Student: A tryptophan near the start of profilin, our target, sits among tyrosines at the site this antibody Fv faces.

The target is: MSWQDYVDKQLLGTKCVTKACIAGLDGAVWAKSDGFEVSKEEVAKLVAGFDNQDILTGSGVTLAGQRYIYLSGTDRVIRAKLGKVGVHCMKTTQAVVVSLYEDPIQPQQAASVVEKLGDYLVSCGY

The starting design is: VH: EVQLVQSGAEVKKPGASVKVSCKASGYTFTKYELHWVRQAPGQGLEWIGYIALQLDFTTYARKFQGRVTMTADTSTSTVYMELSSLRSEDTAVYYCARLPRNRRNRETYWGQGTLVTVSS VL: DVQVTQSPSSLSASVGDRVTITCRSSQSISSGPNPVFLSWYLHKPGKAPQLLIYETSNRYSGVPDRFSGSGSGTDFTLTISSLQPEDFATYYCQQRSLFSVTFGQGTKVEIK

Predicted structure:
Amino acid sequence: MSWQDYVDKQLLGTKCVTKACIAGLDGAVWAKSDGFEVSKEEVAKLVAGFDNQDILTGSGVTLAGQRYIYLSGTDRVIRAKLGKVGVHCMKTTQAVVVSLYEDPIQPQQAASVVEKLGDYLVSCGY
Amino acid sequence: EVQLVQSGAEVKKPGASVKVSCKASGYTFTKYELHWVRQAPGQGLEWIGYIALQLDFTTYARKFQGRVTMTADTSTSTVYMELSSLRSEDTAVYYCARLPRNRRNRETYWGQGTLVTVSS
Amino acid sequence: DVQVTQSPSSLSASVGDRVTITCRSSQSISSGPNPVFLSWYLHKPGKAPQLLIYETSNRYSGVPDRFSGSGSGTDFTLTISSLQPEDFATYYCQQRSLFSVTFGQGTKVEIK
Repeated sequence: MSWQDYVDKQLLGTKCVTKACIAGLDGAVWAKSDGFEVSKEEVAKLVAGFDNQDILTGSGVTLAGQRYIYLSGTDRVIRAKLGKVGVHCMKTTQAVVVSLYEDPIQPQQAASVVEKLGDYLVSCGY
Repeated sequence: EVQLVQSGAEVKKPGASVKVSCKASGYTFTKYELHWVRQAPGQGLEWIGYIALQLDFTTYARKFQGRVTMTADTSTSTVYMELSSLRSEDTAVYYCARLPRNRRNRETYWGQGTLVTVSS
Repeated sequence: DVQVTQSPSSLSASVGDRVTITCRSSQSISSGPNPVFLSWYLHKPGKAPQLLIYETSNRYSGVPDRFSGSGSGTDFTLTISSLQPEDFATYYCQQRSLFSVTFGQGTKVEIK
């Protein structure tokens, strides 16, 4: 079992997200789906946006070079969207789980999968 | 009031399999992993693996990969550990346990242990 | 695979002695993609292991003050400040991550 196994099995394997990564709160990417090249700077900005949404509401959420329109957020969850592609991110104690999903996947399907993994990581101290 | 109650002692021949049960009570069964740990005579504690009920997956120590299977029955709050292709070196007391993680998940509970004896 | 080595493998001591047991990990337990947690157990024949210390230095509920844990990085210590008759047992360190658990080989503390 590895961080890549969580991305592959617990996120992508559900068919409720199309791209995913898990990164540290400092922005370092621990594991990712193929082709999802989220930069350290993109993660760091996303992480800052959990505490201060103004960082993201004006500039959007940028992941792998693509900007998504900020929809909503809490201290734990950020949602964004551009066209048919949605974003669901959850912050844990030591990490952020980042996901994209596309039609016909519904936002609540992605949310359920991402937050189930995030809640488990929090219970484990991650 | 948390309890982990294991099945009774087993005597097996080399090449057989053994399935040990661990019934949990006093907590939300699916919220926590259950681990299996064994101790052979004169040896230290050896981790076998865990079943993560919240995410429905298992993780096994490399040494046991391919010989161990862990399953659960949520209707009876029971975890099973099956070890196949038994050898004399598998003679040990087998424990199920909730192991500590951090300050939030620090509570620990151990089953009473199940002696498995493998002899010809 | 993380490896954990305890030292010494055994020791003889008298009631009242200060006992120190060390645990060395092959990988640092510092922050990063695979943070690990270290615990100490007491184990007596015929009984289940008893947790003494979790997260390096925190005493578990009901554990007497004579037990303390310390350390960082790869090196960790369990100290018994004044050994009591009930403390003659085998002691294990346990390192765990999200992905695995490793016990040290144990340290047997015997009556001198």

Tutor: That is W3, alongside Y6, Y120 and Y126. All structures and binding outcomes here are computed, not measured. Numbering runs sequentially along each chain; binder residues carry VH or VL, and the rest are profilin's.

Student: What is the expected outcome of VH T59->N with VH N102->H?

Tutor: Binding is predicted to be about unchanged, so the starting design remains the parent, our best so far. VH H102 trades a hydrogen bond to the C124 backbone for bonds to V122, S123 and G125, without evident benefit. VH 59 only grazes M1 either way.

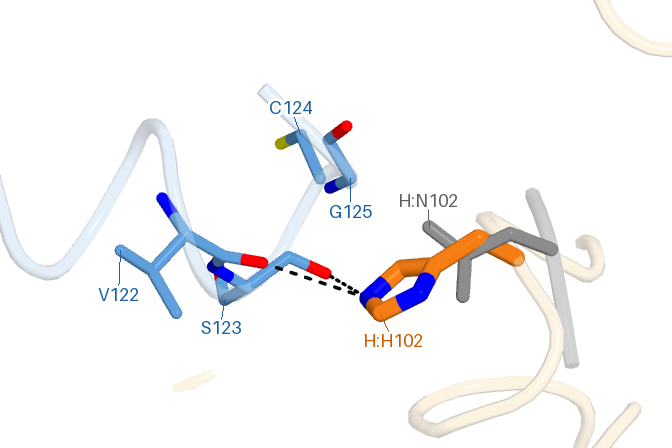
VH N102->H beside V122 to G125, with the old side chain gray, the new orange and target residues blue. These views use one predicted model apiece and draw its polar contacts as dashes; the text counts only contacts that most of the models share.

Student: Is the mutant with VH E33->Y, VH L55->V and VL P33->W predicted to bind better?

Tutor: No, predicted far worse, so we drop it. In the parent, VH L55 rests against Q10, K116 and Y120, VH E33 skims Y120, and VL P33 meets W30 while its backbone bonds to W3. The mutant cannot be placed reliably, leaving the culprit unknown.

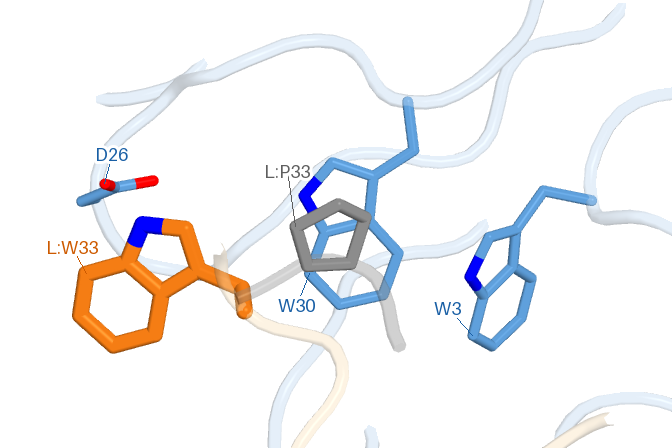
VL P33->W laid onto the parent's pose, near W3, D26 and W30.

Student: Will profilin be bound less tightly after VH R101->N, VL G32->P and VL L38->I?

Tutor: No, about as tightly, by prediction, and the parent stays. VH 101 still touches C124, VL 32 still brushes W30, and VL 38 has no lasting contact. Gains elsewhere, including a VH Y50 bond to Y120, bring no net advantage.

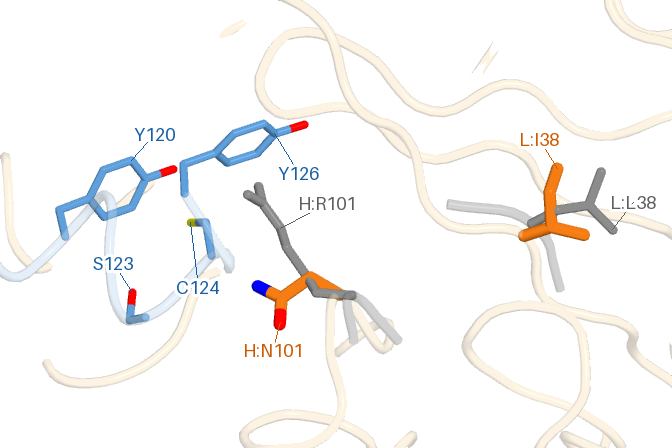
VH R101->N and VL L38->I with Y120, S123, C124 and Y126.

Student: Should the mutant with VL F37->M and VL L98->D bind worse than the parent?

Tutor: Yes, it is predicted far worse and is discarded. VL F37 lies against Y126 in the parent, and VL L98 nestles among W3, Y6, C124 and Y126. No trustworthy arrangement emerges for the mutant, but burying a charge among those rings is plausibly costly.

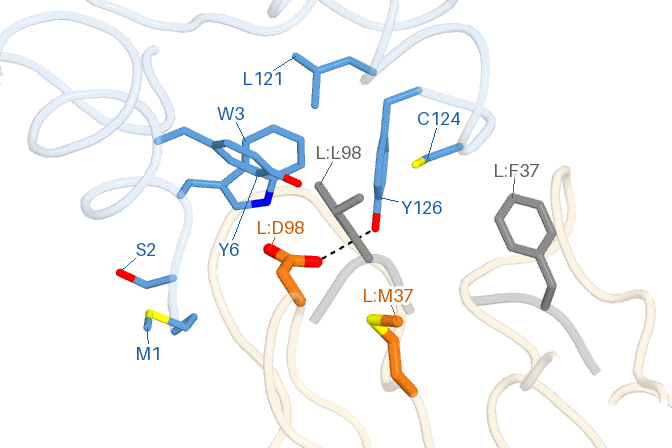
VL L98->D and VL F37->M with W3, Y6, C124 and Y126.

Student: How do VH F57->M and VL G32->P alter recognition?

Tutor: Predicted recognition improves, and this becomes the parent. The flexible methionine keeps M1 and Y6 but loses Y120, while proline settles against W30, which glycine hardly reaches. Proline may steady its loop, though it also appears in an earlier neutral mutant, so neither replacement earns sole credit.

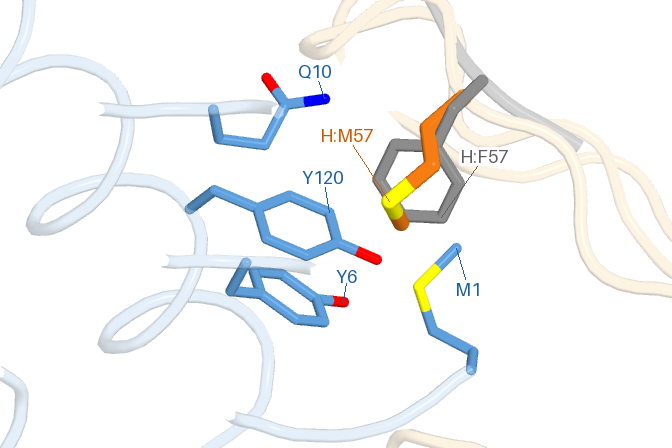
VH F57->M with M1, Y6, Q10 and Y120.

Student: What should we expect from VH L53->P with VL P35->L?

Tutor: Improved binding is predicted, and both carry forward. VH 53 has no stable contact before or after. VL L35 keeps proline's packing and backbone bond with Y126 but loses Q94. Elsewhere, VH M57 gains Y120 while VH E33 loses a bond to it, so the contacts offer no clear explanation.

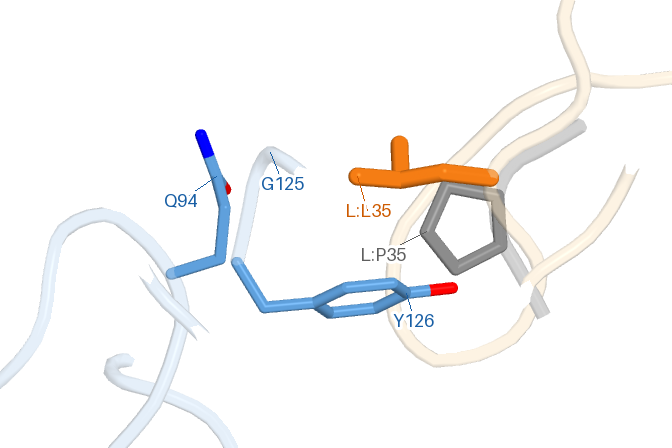
VL P35->L with Q94, G125 and Y126.

Student: Do VH Q54->F, VH L55->W and VL N34->F make a better predicted binder?

Tutor: No, predicted worse, so the parent stays. VH F54 exchanges a backbone bond to K116 for packing, VH W55 adds Q10 and L117 to leucine's contacts, and VL 34 remains peripheral. VH M57 loses Y120, perhaps because the larger rings disturb the loop's fit.

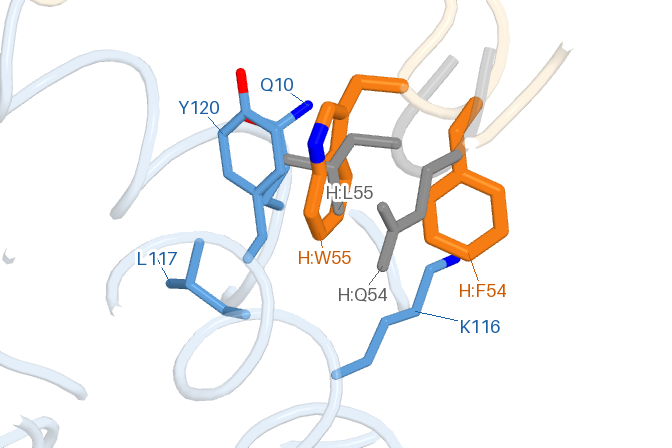
VH L55->W and VH Q54->F with Q10, K116, L117 and Y120.

Student: Will binding loosen after VH Y50->S and VH N102->L?

Tutor: No, it is modelled as about equally tight, and we keep the parent. VH 50 loses faint contact with Y6 and Y120, and both VH 102 and VH N105 lose their bonds to the S123 backbone. Those seem dispensable, or a restored VH E33 bond to Y120 compensates.

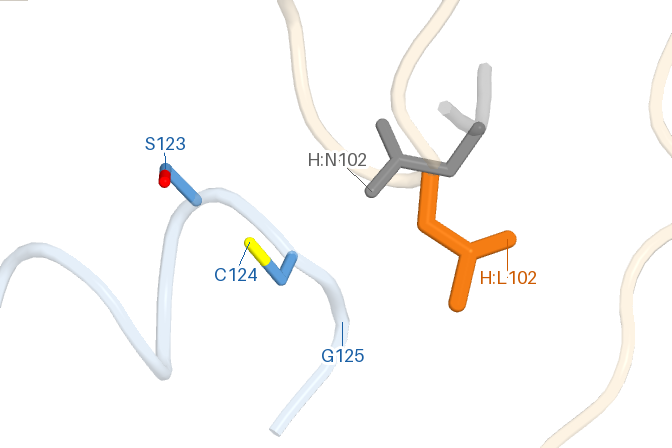
VH N102->L with S123, C124 and G125.

Student: In deciding what to keep, should we expect VH L55->N with VL F99->D to bind worse?

Tutor: Yes, predicted far worse than the parent, which stays. VH N55 swaps packing against K116 and Y120 for a bond to Q10. VL F99 covers M1, S2, W3 and Y6, whereas aspartate reaches only M1. New hydrogen bonds apparently cannot repay the lost nonpolar contact.

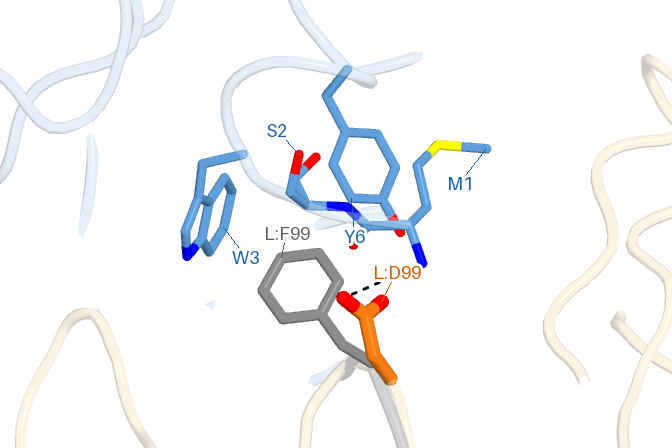
VL F99->D with M1, S2, W3 and Y6.

Student: How does recognition change with VH L55->D and VH T59->L?

Tutor: It worsens greatly in the prediction, so neither is kept. VH 59 touches M1 either way, but VH D55 leaves Y120 and scarcely reaches Q10 or K116. Despite the lysine's positive charge, this spot seems to prefer a hydrophobic partner.

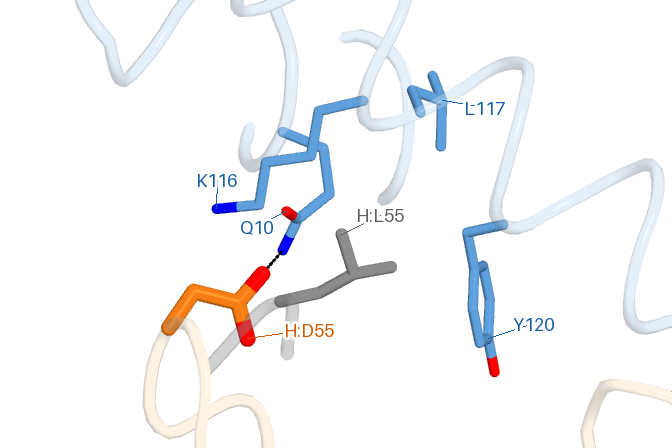
VH L55->D with Q10, K116, L117 and Y120.

Student: What is the expected outcome of VH E33->I with VL P33->Y?

Tutor: Much weaker binding is predicted, so the parent stands. There, VH E33 skims Y120, while VL P33 fits against W3 and W30 and bonds through its backbone to W3 and Y126. The mutant's placement is uncertain. Proline may shape that backbone, but both mutants replacing it also change VH E33.

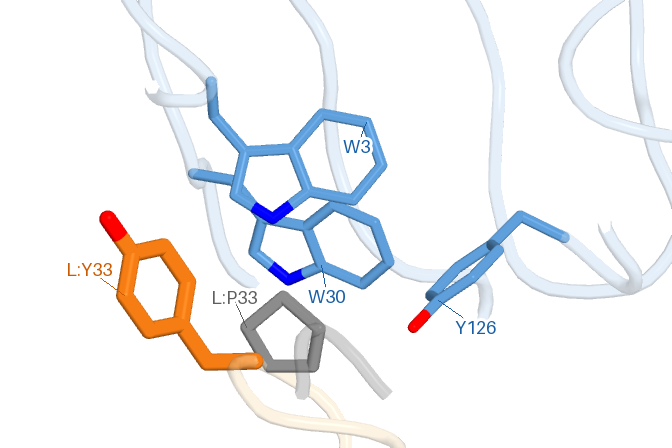
VL P33->Y with W3, W30 and Y126.

Student: Is the mutant with VH T58->S, VL N34->R and VL L98->F predicted better?

Tutor: No, predicted far worse, and it is set aside. VH 58 and VL 34 remain marginal. VL F98 adds Y120 and L121 to leucine's contacts, yet VL P33 loses its bond to W3 and VH L55 loses K116. The ring may be too bulky, displacing its neighbours.

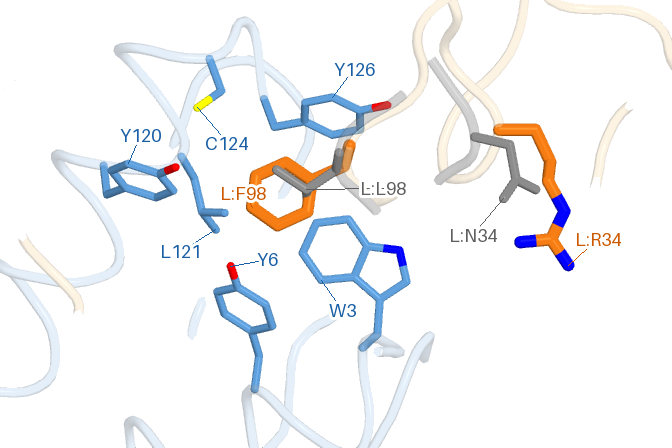
VL L98->F and VL N34->R with W3, Y6, Y120, L121 and Y126.

Student: Will profilin be held less tightly after VH N102->S and VL P32->N?

Tutor: Yes, far less tightly, as computed, so both are dropped. VH S102 keeps the bond to the S123 backbone, and VL N32 keeps W30 while bonding to Q94 instead of packing there. The contacts don't explain the drop; losing proline's rigidity might.

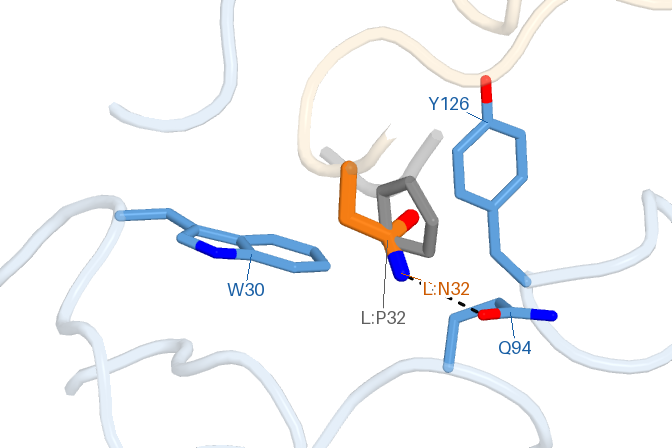
VL P32->N with W30, Q94 and Y126.

Student: Should VH R101->I, VL F37->Y and VL L98->I leave binding worse than the parent's?

Tutor: No, it is predicted better, and all are kept. VH I101 retains C124 but releases S123, and VL 37 stays marginal. VL I98 keeps leucine's partners, adding Y120 and a backbone bond to Y6, while VH E33 and VH Y50 gain bonds to Y120. Isoleucine may fit the pocket better, though its effect isn't isolated.

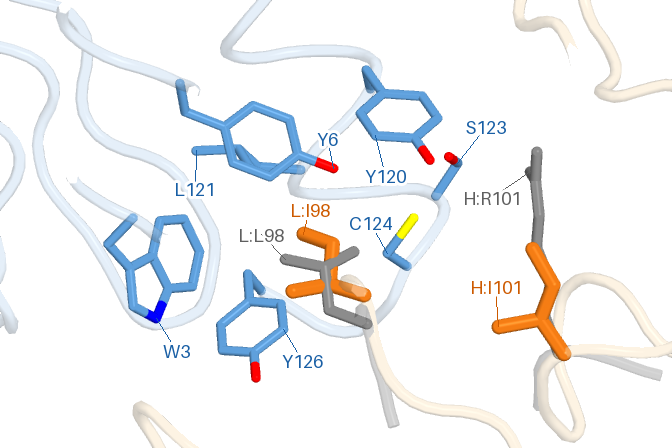
VL L98->I and VH R101->I with W3, Y6, Y120, S123, C124 and Y126.

Student: Which design comes out best?

Tutor: That mutant, predicted to bind far better than the start, with a confidently modelled interface. It carries VH L53->P, F57->M and R101->I, plus VL G32->P, P35->L, F37->Y and L98->I.

Its sequence is: VH: EVQLVQSGAEVKKPGASVKVSCKASGYTFTKYELHWVRQAPGQGLEWIGYIAPQLDMTTYARKFQGRVTMTADTSTSTVYMELSSLRSEDTAVYYCARLPINRRNRETYWGQGTLVTVSS VL: DVQVTQSPSSLSASVGDRVTITCRSSQSISSPPNLVYLSWYLHKPGKAPQLLIYETSNRYSGVPDRFSGSGSGTDFTLTISSLQPEDFATYYCQQRSIFSVTFGQGTKVEIK

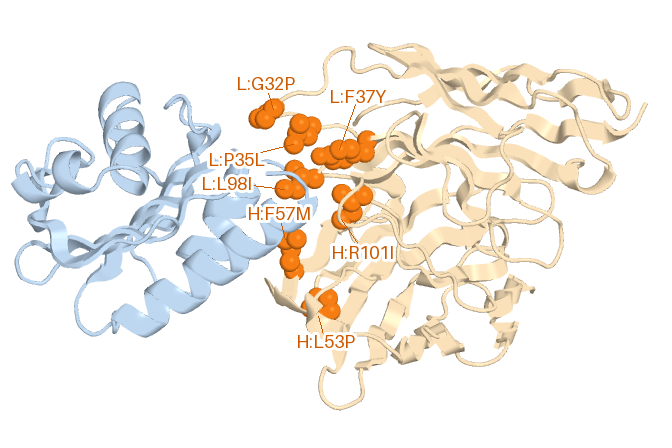
The final complex, with profilin pale blue, the binder pale orange and side chains differing from the start as orange spheres.

Student: So what does this target want from a binder?

Tutor: The predictions favor well-fitted nonpolar side chains against its aromatic patch, though grouped replacements make each preference an inference. That means isoleucine or leucine at VL 98 among W3, Y6 and Y126, phenylalanine at VL 99 over the N-terminus, leucine at VH 55 against K116 and Y120, and methionine at VH 57 by M1 and Y6. They also favor prolines at VL 32 and 33 beside W30, with backbone bonds to W3 and Y126, and polar partners for Y120 at VH 33 and 50. VH 102 appears more tolerant. They disfavor aspartate at VH 55, VL 98 or VL 99, and bulky rings at VH 55, VL 33 or VL 98, even where those add contacts.